# Mutating a minibinder against a bacterial PDZ domain-containing protein

The target is a PDZ domain-containing protein from a Gammaproteobacteria bacterium.

Target sequence: MGDRLDVVELNESFNVFLPLSAVWERLRLPFESSAGRCRVPGFPSIDGDPGCLLLVEDDEPQKRLAGTKADQPCAGTRIDIEIGPANASGWPTRLSLAQSGFEAPLADLPDFLNAHWRRIVADFRLYVEHGVTAPPAAWRASLGATTRETPTGLAVRDVEPEAYADCCGMQEDDILLTLAGVRILDTAELWTVLSMLAPGDLATATWVREGAVLESESILGGY

Starting binder: MEIKVSVIVPYEDAILTIQQTYDEVKKSEEVKWKSVDVENLDGGEGSGHPPRLARITYVFEVKN

Predicted complex (target, then binder):
């Protein structure tokens, strides 16, 4: 099979609660000065560095950074980052992230590609919002509960006795809000934050139960 | 004839593994790529930890 399937494009837009100039500075910080290239955190690279290598083709200060992914996996795909004011007040920053130009065989794995994309976005967002990168999952920290995505947020489910969630006092149907100071909207973001943490780390969580915001901290376990 | 081949890899390595396998099969005149599927074996959605392992299942057509 040598046919190119319909163009697969993965995209996500979200607000970043930082000024436009600060977001732009973060996008430009991992830049290789000698080759018109930069690192884009969140995108995997064969060399194991946090972030892929992008051959920059479009560089519009405080508006757009785009180019071709230079390294495997998915070398030759296009990555496009656009930023602008979210509203007339100029704050927060609206960011659009896209990757396109996928070919066979990946175009035949849409569910897997979308799951992969959600993790890329979570890692990228962590970098843009907090200035940190998620390492490969070298540590094995666990929430100590299963979860389910719901229209109201990430719900806590089966809580493991005496594990992190239980020790914090989380219960089934609680909606997780933050872990270690980082906002958690879905499972990919939970996994990004857990990848930064180790069993034995003291971590603070916040969650909602019956309209009340609750907060606790405890020691993370492993898996 | 068709054959199925499964491998288990770290979840984060699945995309590269699939691409490398596809590129090698494309060079062959005796083996043809038919399909691929990926299955999360450990962790992932619903769990309290990141995915760890994936099973990749290829279907190839082999010339007699």
């Amino acid at each position: 099979m040598g046919d190119r399937l319909d163009v697969v494009e993965l995209n996500e837009s979200f607000n970043v609660f930082l000024p436009l100039s600060a977001v732009w500075e973060r996008l430009r910080l991992p830049f290789e000065s000698s080759a018109g290239r930069c690192r884009v955190p969140g995108f995997p690279s064969i060399d194991g560095d946090p972030g892929c290598l992008l051959l920059v083709e479009d560089d519009e200060p405080q508006k757009r950074l785009a180019g071709t992914k230079a390294d495997q996996p998915c070398a030759g795909t296009r990555i496009d980052i656009e930023i602008g004011p979210a509203n007339a007040s100029g704050w927060p920053t609206r960011l659009s992230l896209a990757q396109s130009g996928f070919e066979a065989p990946l175009a035949d794995l849409p569910d897997f590609l979308n799951a992969h994309w959600r993790r890329i976005v979570a890692d990228f967002r962590l970098y843009v919002e907090h200035g940190v990168t998620a390492p490969p999952a070298a540590w094995r920290a666990s929430l100590g509960a299963t979860t389910r995505e719901t229209p109201t947020g990430l719900a806590v489910r089966d809580v493991e006795p005496e594990a992190y969630a239980d020790c914090c006092g989380m219960q089934e149907d609680d909606i997780l809000l933050t872990l270690a100071g980082v906002r958690i909207l879905d499972t990919a973001e939970l996994w990004t934050v857990l990848s930064m943490l180790a069993p034995g780390d003291l971590a603070t969580a916040t969650w909602v139960r019956e309209g009340a915001v609750l907060e606790s901290e405890s020691i993370l376990g492993g898996y | 004839m068709e054959i199925k081949v499964s491998v288990i890899v770290p979840y984060e390595d699945a995309i590269l593994t699939i691409q490398q396998t596809y590129d090698e099969v494309k060079k062959s005149e005796e083996v043809k790529w038919k399909s691929v599927d990926v299955e999360n074996l450990d962790g992932g959605e619903g769990s309290g930890h990141p995915p760890r392992l994936a099973r990749i299942t290829y279907v190839f057509e082999v010339k007699n």

All structures and outcomes here are computational predictions, not experimental measurements.

## Trial 1: Q19K+V25A

In the starting binder, the initial reference, helix residue Q19 hydrogen-bonded to the backbone of target C74 and lay against L106, while V25 had no lasting contact. The variant scored level with the reference and was dropped. K19 traded those contacts for packing on target Q72, suggesting that the hydrogen bond was dispensable.

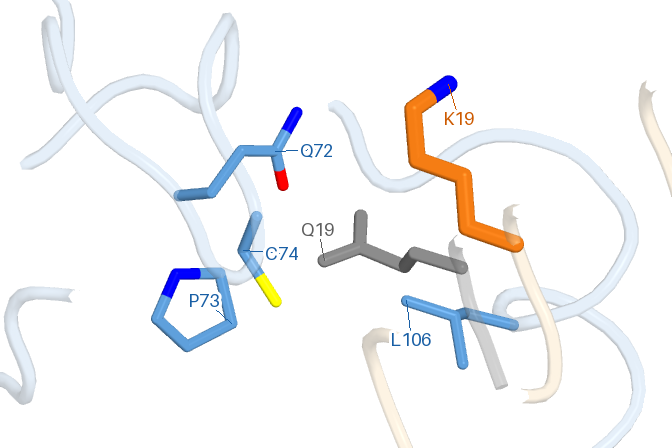
Q19K near target Q72, P73, C74 and L106, with the old side chain gray, the new one orange and target residues blue. Throughout, dashed lines are the polar contacts of just the one model drawn; the description keeps to bonds found in a majority of the models.

## Trial 2: I15N+L16M+G48K+R52Q

On the binder's helix, I15 nestled among target P73, L106, F112 and H116, and L16 met I46, Q72 and P73. Loop residue G48 made backbone hydrogen bonds with target L143 and A145, and strand residue R52 lay against R140 and Y223.

This set scored below the reference. N15 and M16 kept the same neighbors, K48 swapped the backbone bonds for a salt bridge with target E160, and Q52 hydrogen-bonded to Y223. Putting asparagine's polar amide in a largely hydrophobic patch may have been costly.

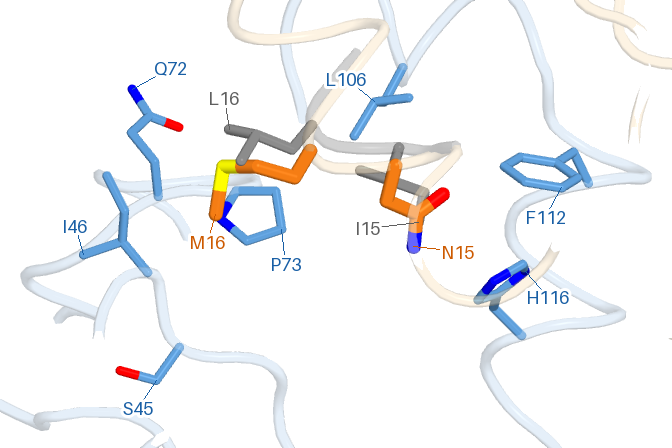
I15N+L16M with target I46, Q72, P73, L106, F112 and H116.

## Trial 3: I15T+V38T

Binder I15 occupied that same patch, and strand residue V38 touched target L109 and F112. The score hardly moved, so the reference stayed. T15 lost target H116 and T38 lost L109, but threonine's branched shape may have preserved enough packing.

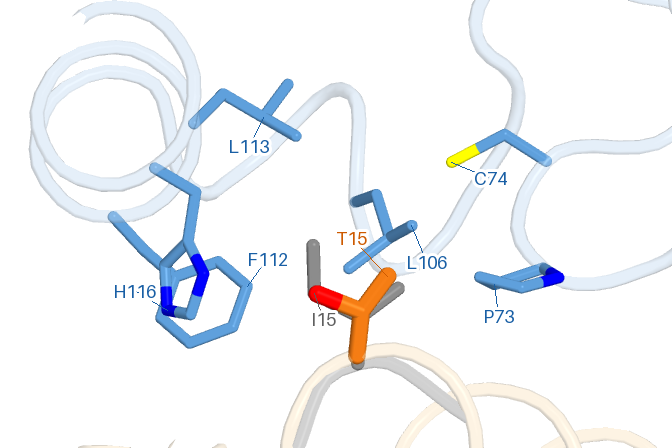
I15T among target P73, L106, F112 and H116.

## Trial 4: Y11F+I18K+E45I+H49S

Binder Y11 rested on target F112, and I18 on P105. In the loop, E45 grazed target W191, while H49 hydrogen-bonded to it through the backbone and contacted Y223. The variant scored far below the reference. No reliable binding mode emerged, leaving no contacts to explain the drop.

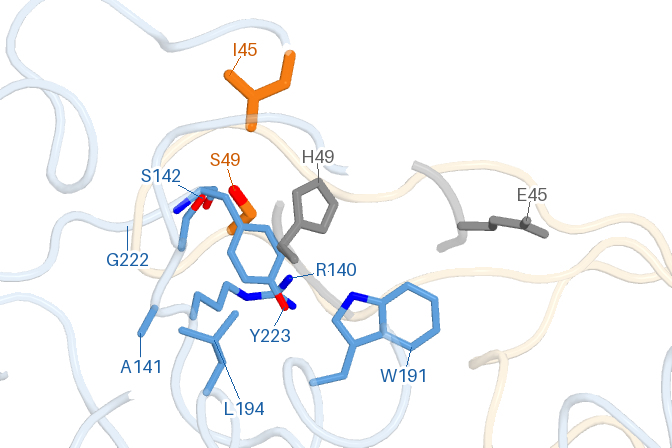
H49S+E45I overlaid on the earlier pose, near target R140, W191 and Y223.

## Trial 5: A14V+D23R

Both sites were on the binder's helix: A14 touched target F112, and D23 had no regular partner. Together they scored above the reference, and the variant replaced it. V14 offered F112 more hydrophobic surface, while R23 formed a salt bridge with target E103. Either could explain the gain.

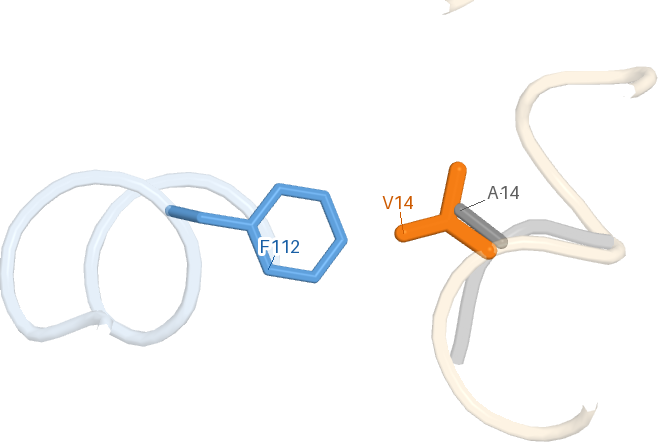
A14V beside target F112.

## Trial 6: Q19E+V59I

Binder Q19 now only brushed target Q72, P73, C74, E103 and L106, and strand residue V59 was off the interface. Scoring above the reference, this pair was carried forward too. E19 packed on target P73 and hydrogen-bonded to the C74 backbone. That may have outweighed its closeness to negatively charged E103 and the loss of R23's salt bridge, though I59 could have helped indirectly.

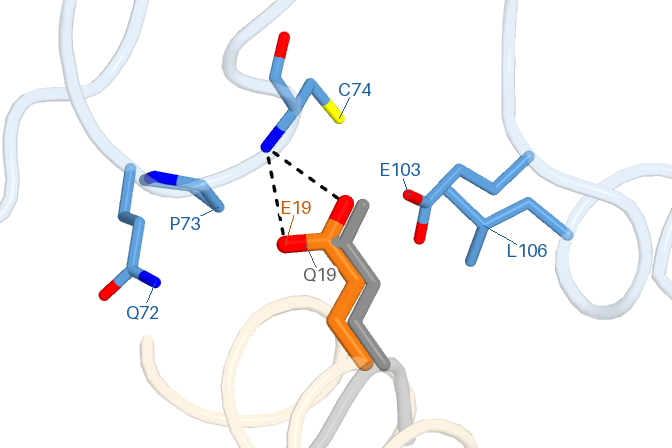
Q19E near target P73, C74, E103 and L106.

## Trial 7: V14A+E19Q

These reversions concerned binder V14, against target F112, and E19, against P73 and C74. The result scored below the reference. A14 still reached F112, and Q19 kept the C74 bond but exchanged P73 for L106. At least one of V14 and E19 apparently contributed, perhaps through closer packing.

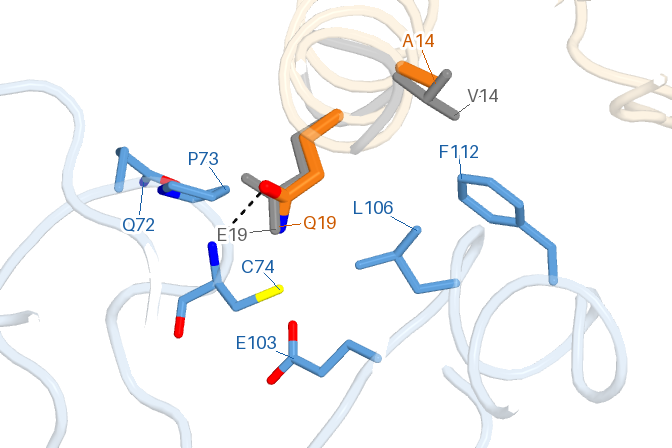
E19Q+V14A with target P73, C74, E103, L106 and F112.

## Trial 8: I18V+P51K

Binder I18 sat on target P105, and loop residue P51 on W191. The pair scored far below the reference. V18 retained P105 and added L109, whereas K51 shifted to Y223 and neighboring P50 lost that contact. Removing a rigid proline may have unsettled the loop, although I18V could share the blame.

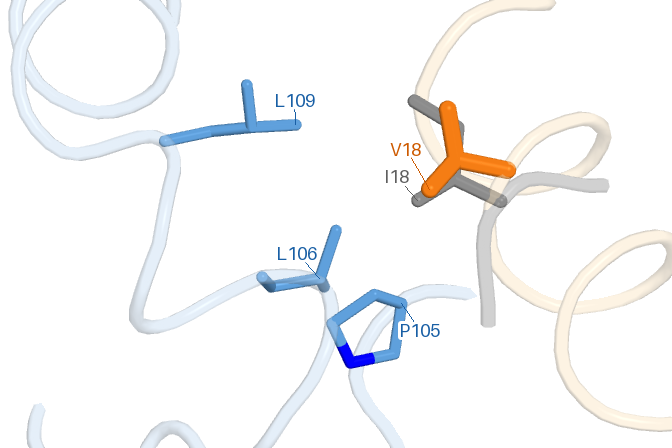
I18V beside target P105, L106 and L109.

## Trial 9: E19F+V36E+G44E+P50E

Binder E19 engaged target P73 and C74, strand residue V36 covered L109, G44 skimmed W191, and P50 lay against W139, W191 and Y223. This combination scored far below the reference, and the binder docked differently. F19 met target Q72, P73 and L106, but the three new glutamates made little or no contact. Their charges probably suited these hydrophobic surfaces poorly.

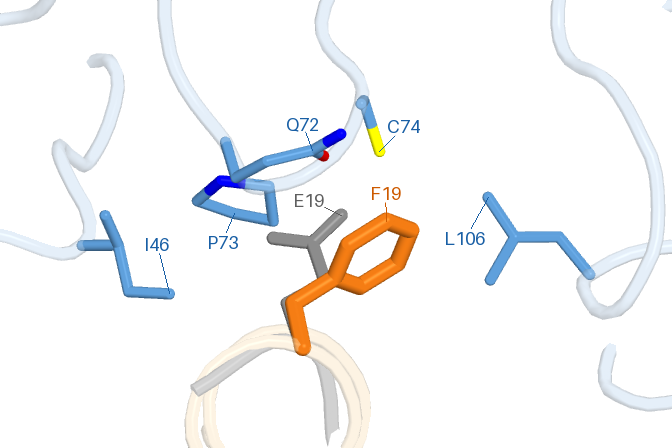
E19F near target Q72, P73, C74 and L106, with the old binder overlaid on the new pose.

## Trial 10: I15V+E19K+Y22K+G43A

Binder I15 filled the patch around target L106 and F112, E19 bonded to C74, Y22 leaned on P105, and loop residue G43 just reached W191. The variant landed far below the reference. Its placement was too uncertain to assign contacts, though reduced nonpolar packing along the helix was a possible cause.

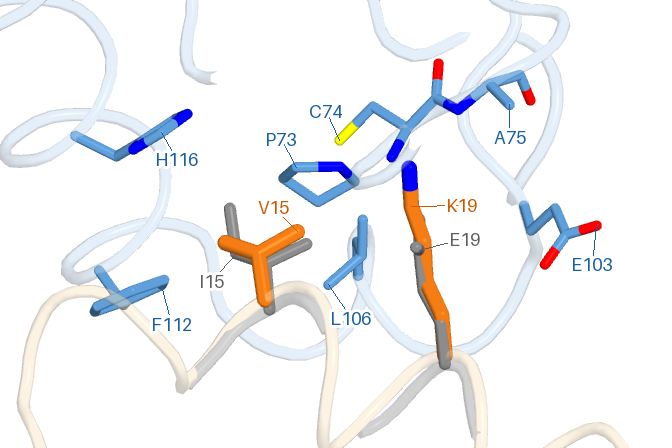
I15V+E19K overlaid on the earlier pose, near target P73, C74, E103, L106 and F112.

## Trial 11: Q20K+R52Q

Binder Q20 made glancing contact with target Q72, and R52 packed against Y223. The variant scored on a par with the reference and was not kept. K20 had no stable partner, while Q52 added a hydrogen bond to Y223. Binder G48 lost its backbone bonds to target S142, L143 and A145, suggesting that they were not essential.

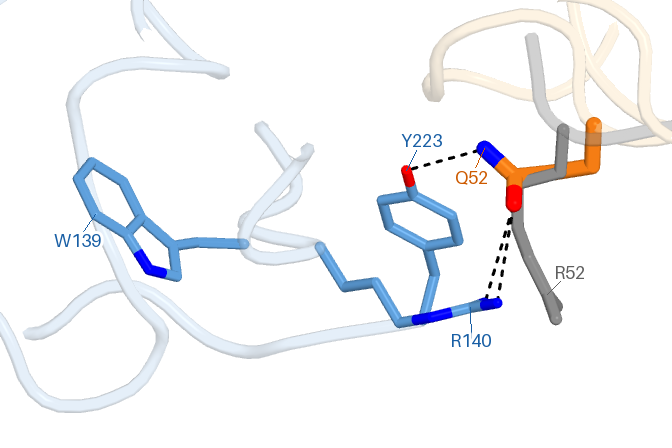
R52Q near target W139, R140 and Y223.

## Trial 12: E12D+I18T+E19L+E30V

Binder I18 contacted target P105, and E19 sat by P73, C74 and the like-charged E103. Neither E12 nor E30 had a consistent partner. The four mutations scored above the reference, making this the new one.

L19 packed on target E103, P105 and L106, while T18 only skirted P105 and L109. Binder R23 regained its salt bridge to E103, and V36 formed a backbone hydrogen bond to target D108. Leucine plausibly helped by removing charge repulsion and covering nonpolar surface, but it was not tested alone.

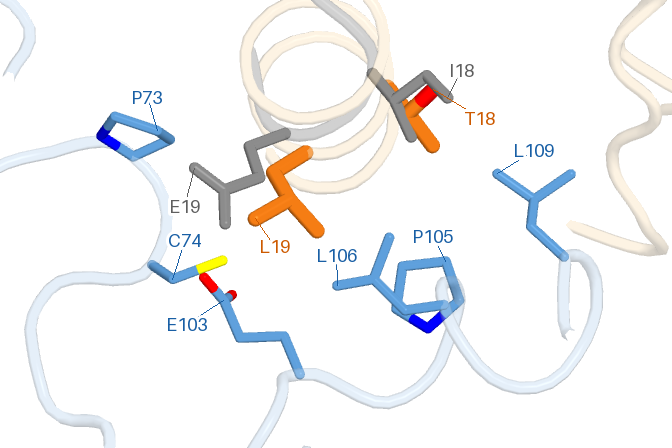
E19L+I18T with target P73, C74, E103, P105, L106 and L109.

## Trial 13: R23H+P50S

Binder R23 paired with target E103, and P50 rested on W191 and Y223. Replacing both scored far below the reference, with no dependable pose. Mostly neutral histidine would be a poor salt-bridge partner, and serine lacks proline's rigid ring, so either might have been responsible.

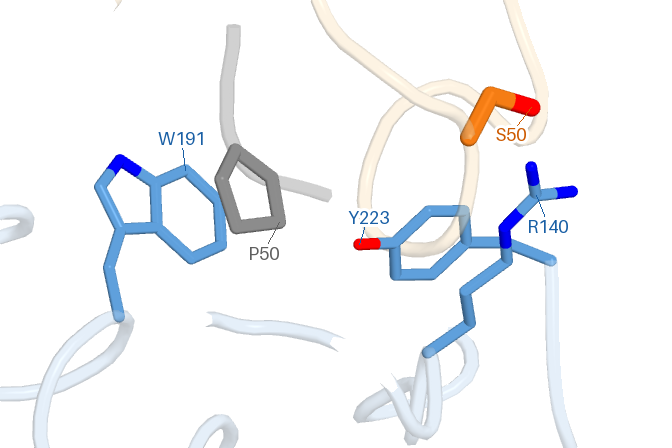
P50S overlaid on the earlier pose, near target R140, W191 and Y223.

## Trial 14: T18F+K26Y

Binder T18 lightly touched target P105 and L109, and helix residue K26 formed a salt bridge with D3. The score fell far below the reference's, and the model could not place the binder convincingly. Phenylalanine may have crowded the interface, and tyrosine could not supply lysine's charge.

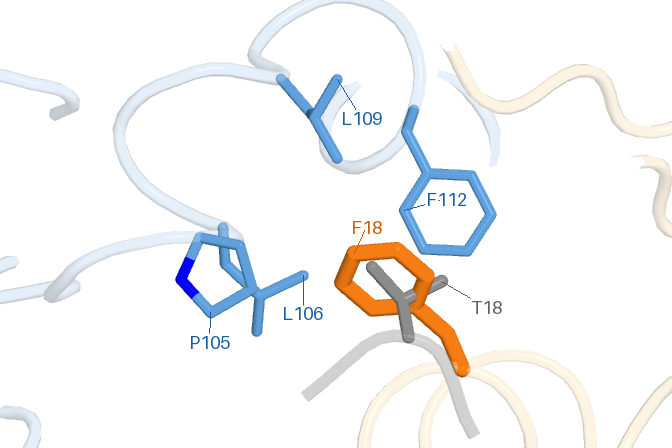
T18F near target P105, L106, L109 and F112.

## Trial 15: K26R+D37S

Binder K26 was paired with target D3, and strand residue D37 brushed L109. The variant scored about even with the reference, which stayed. R26 kept the salt bridge and S37 remained peripheral, consistent with either positive side chain serving at position 26.

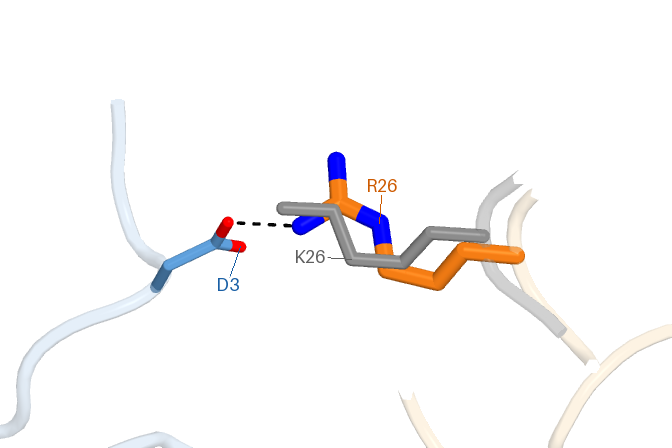
K26R beside target D3.

## What the predictions favor

The best design came from trial 12. It carried E12D+A14V+I18T+Q19L+D23R+E30V+V59I and scored far above the start, with a confidently predicted interface.

Final binder: MEIKVSVIVPYDDVILTTLQTYREVKKSEVVKWKSVDVENLDGGEGSGHPPRLARITYIFEVKN

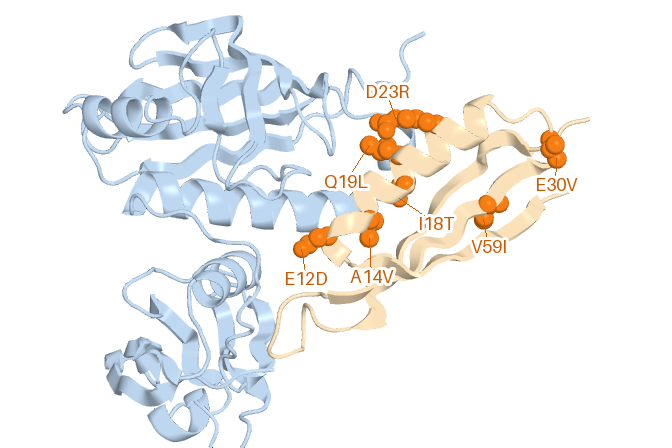
The final complex, with the target pale blue, the binder pale orange and side chains that differ from the start as orange spheres.

The predictions favored nonpolar cover over target P105, L106, L109 and F112. Binder Y11, V14, I15, L19, Y22, W33, V36 and V38 supplied it, with threonine tolerated at 15 and 38. At the edge, they favored positive side chains at binder positions 23 and 26, facing target E103 and D3. In the loop, binder H49 and P50 met target Y223, with P50 also covering W191.

Every variant that replaced binder P50 or P51 scored far lower, so both prolines look worth keeping. Asparagine at 15, lysine or phenylalanine at 18, lysine at 22 and glutamate at 36 also look best avoided. Because mutations always came in groups, each of these preferences remains an inference.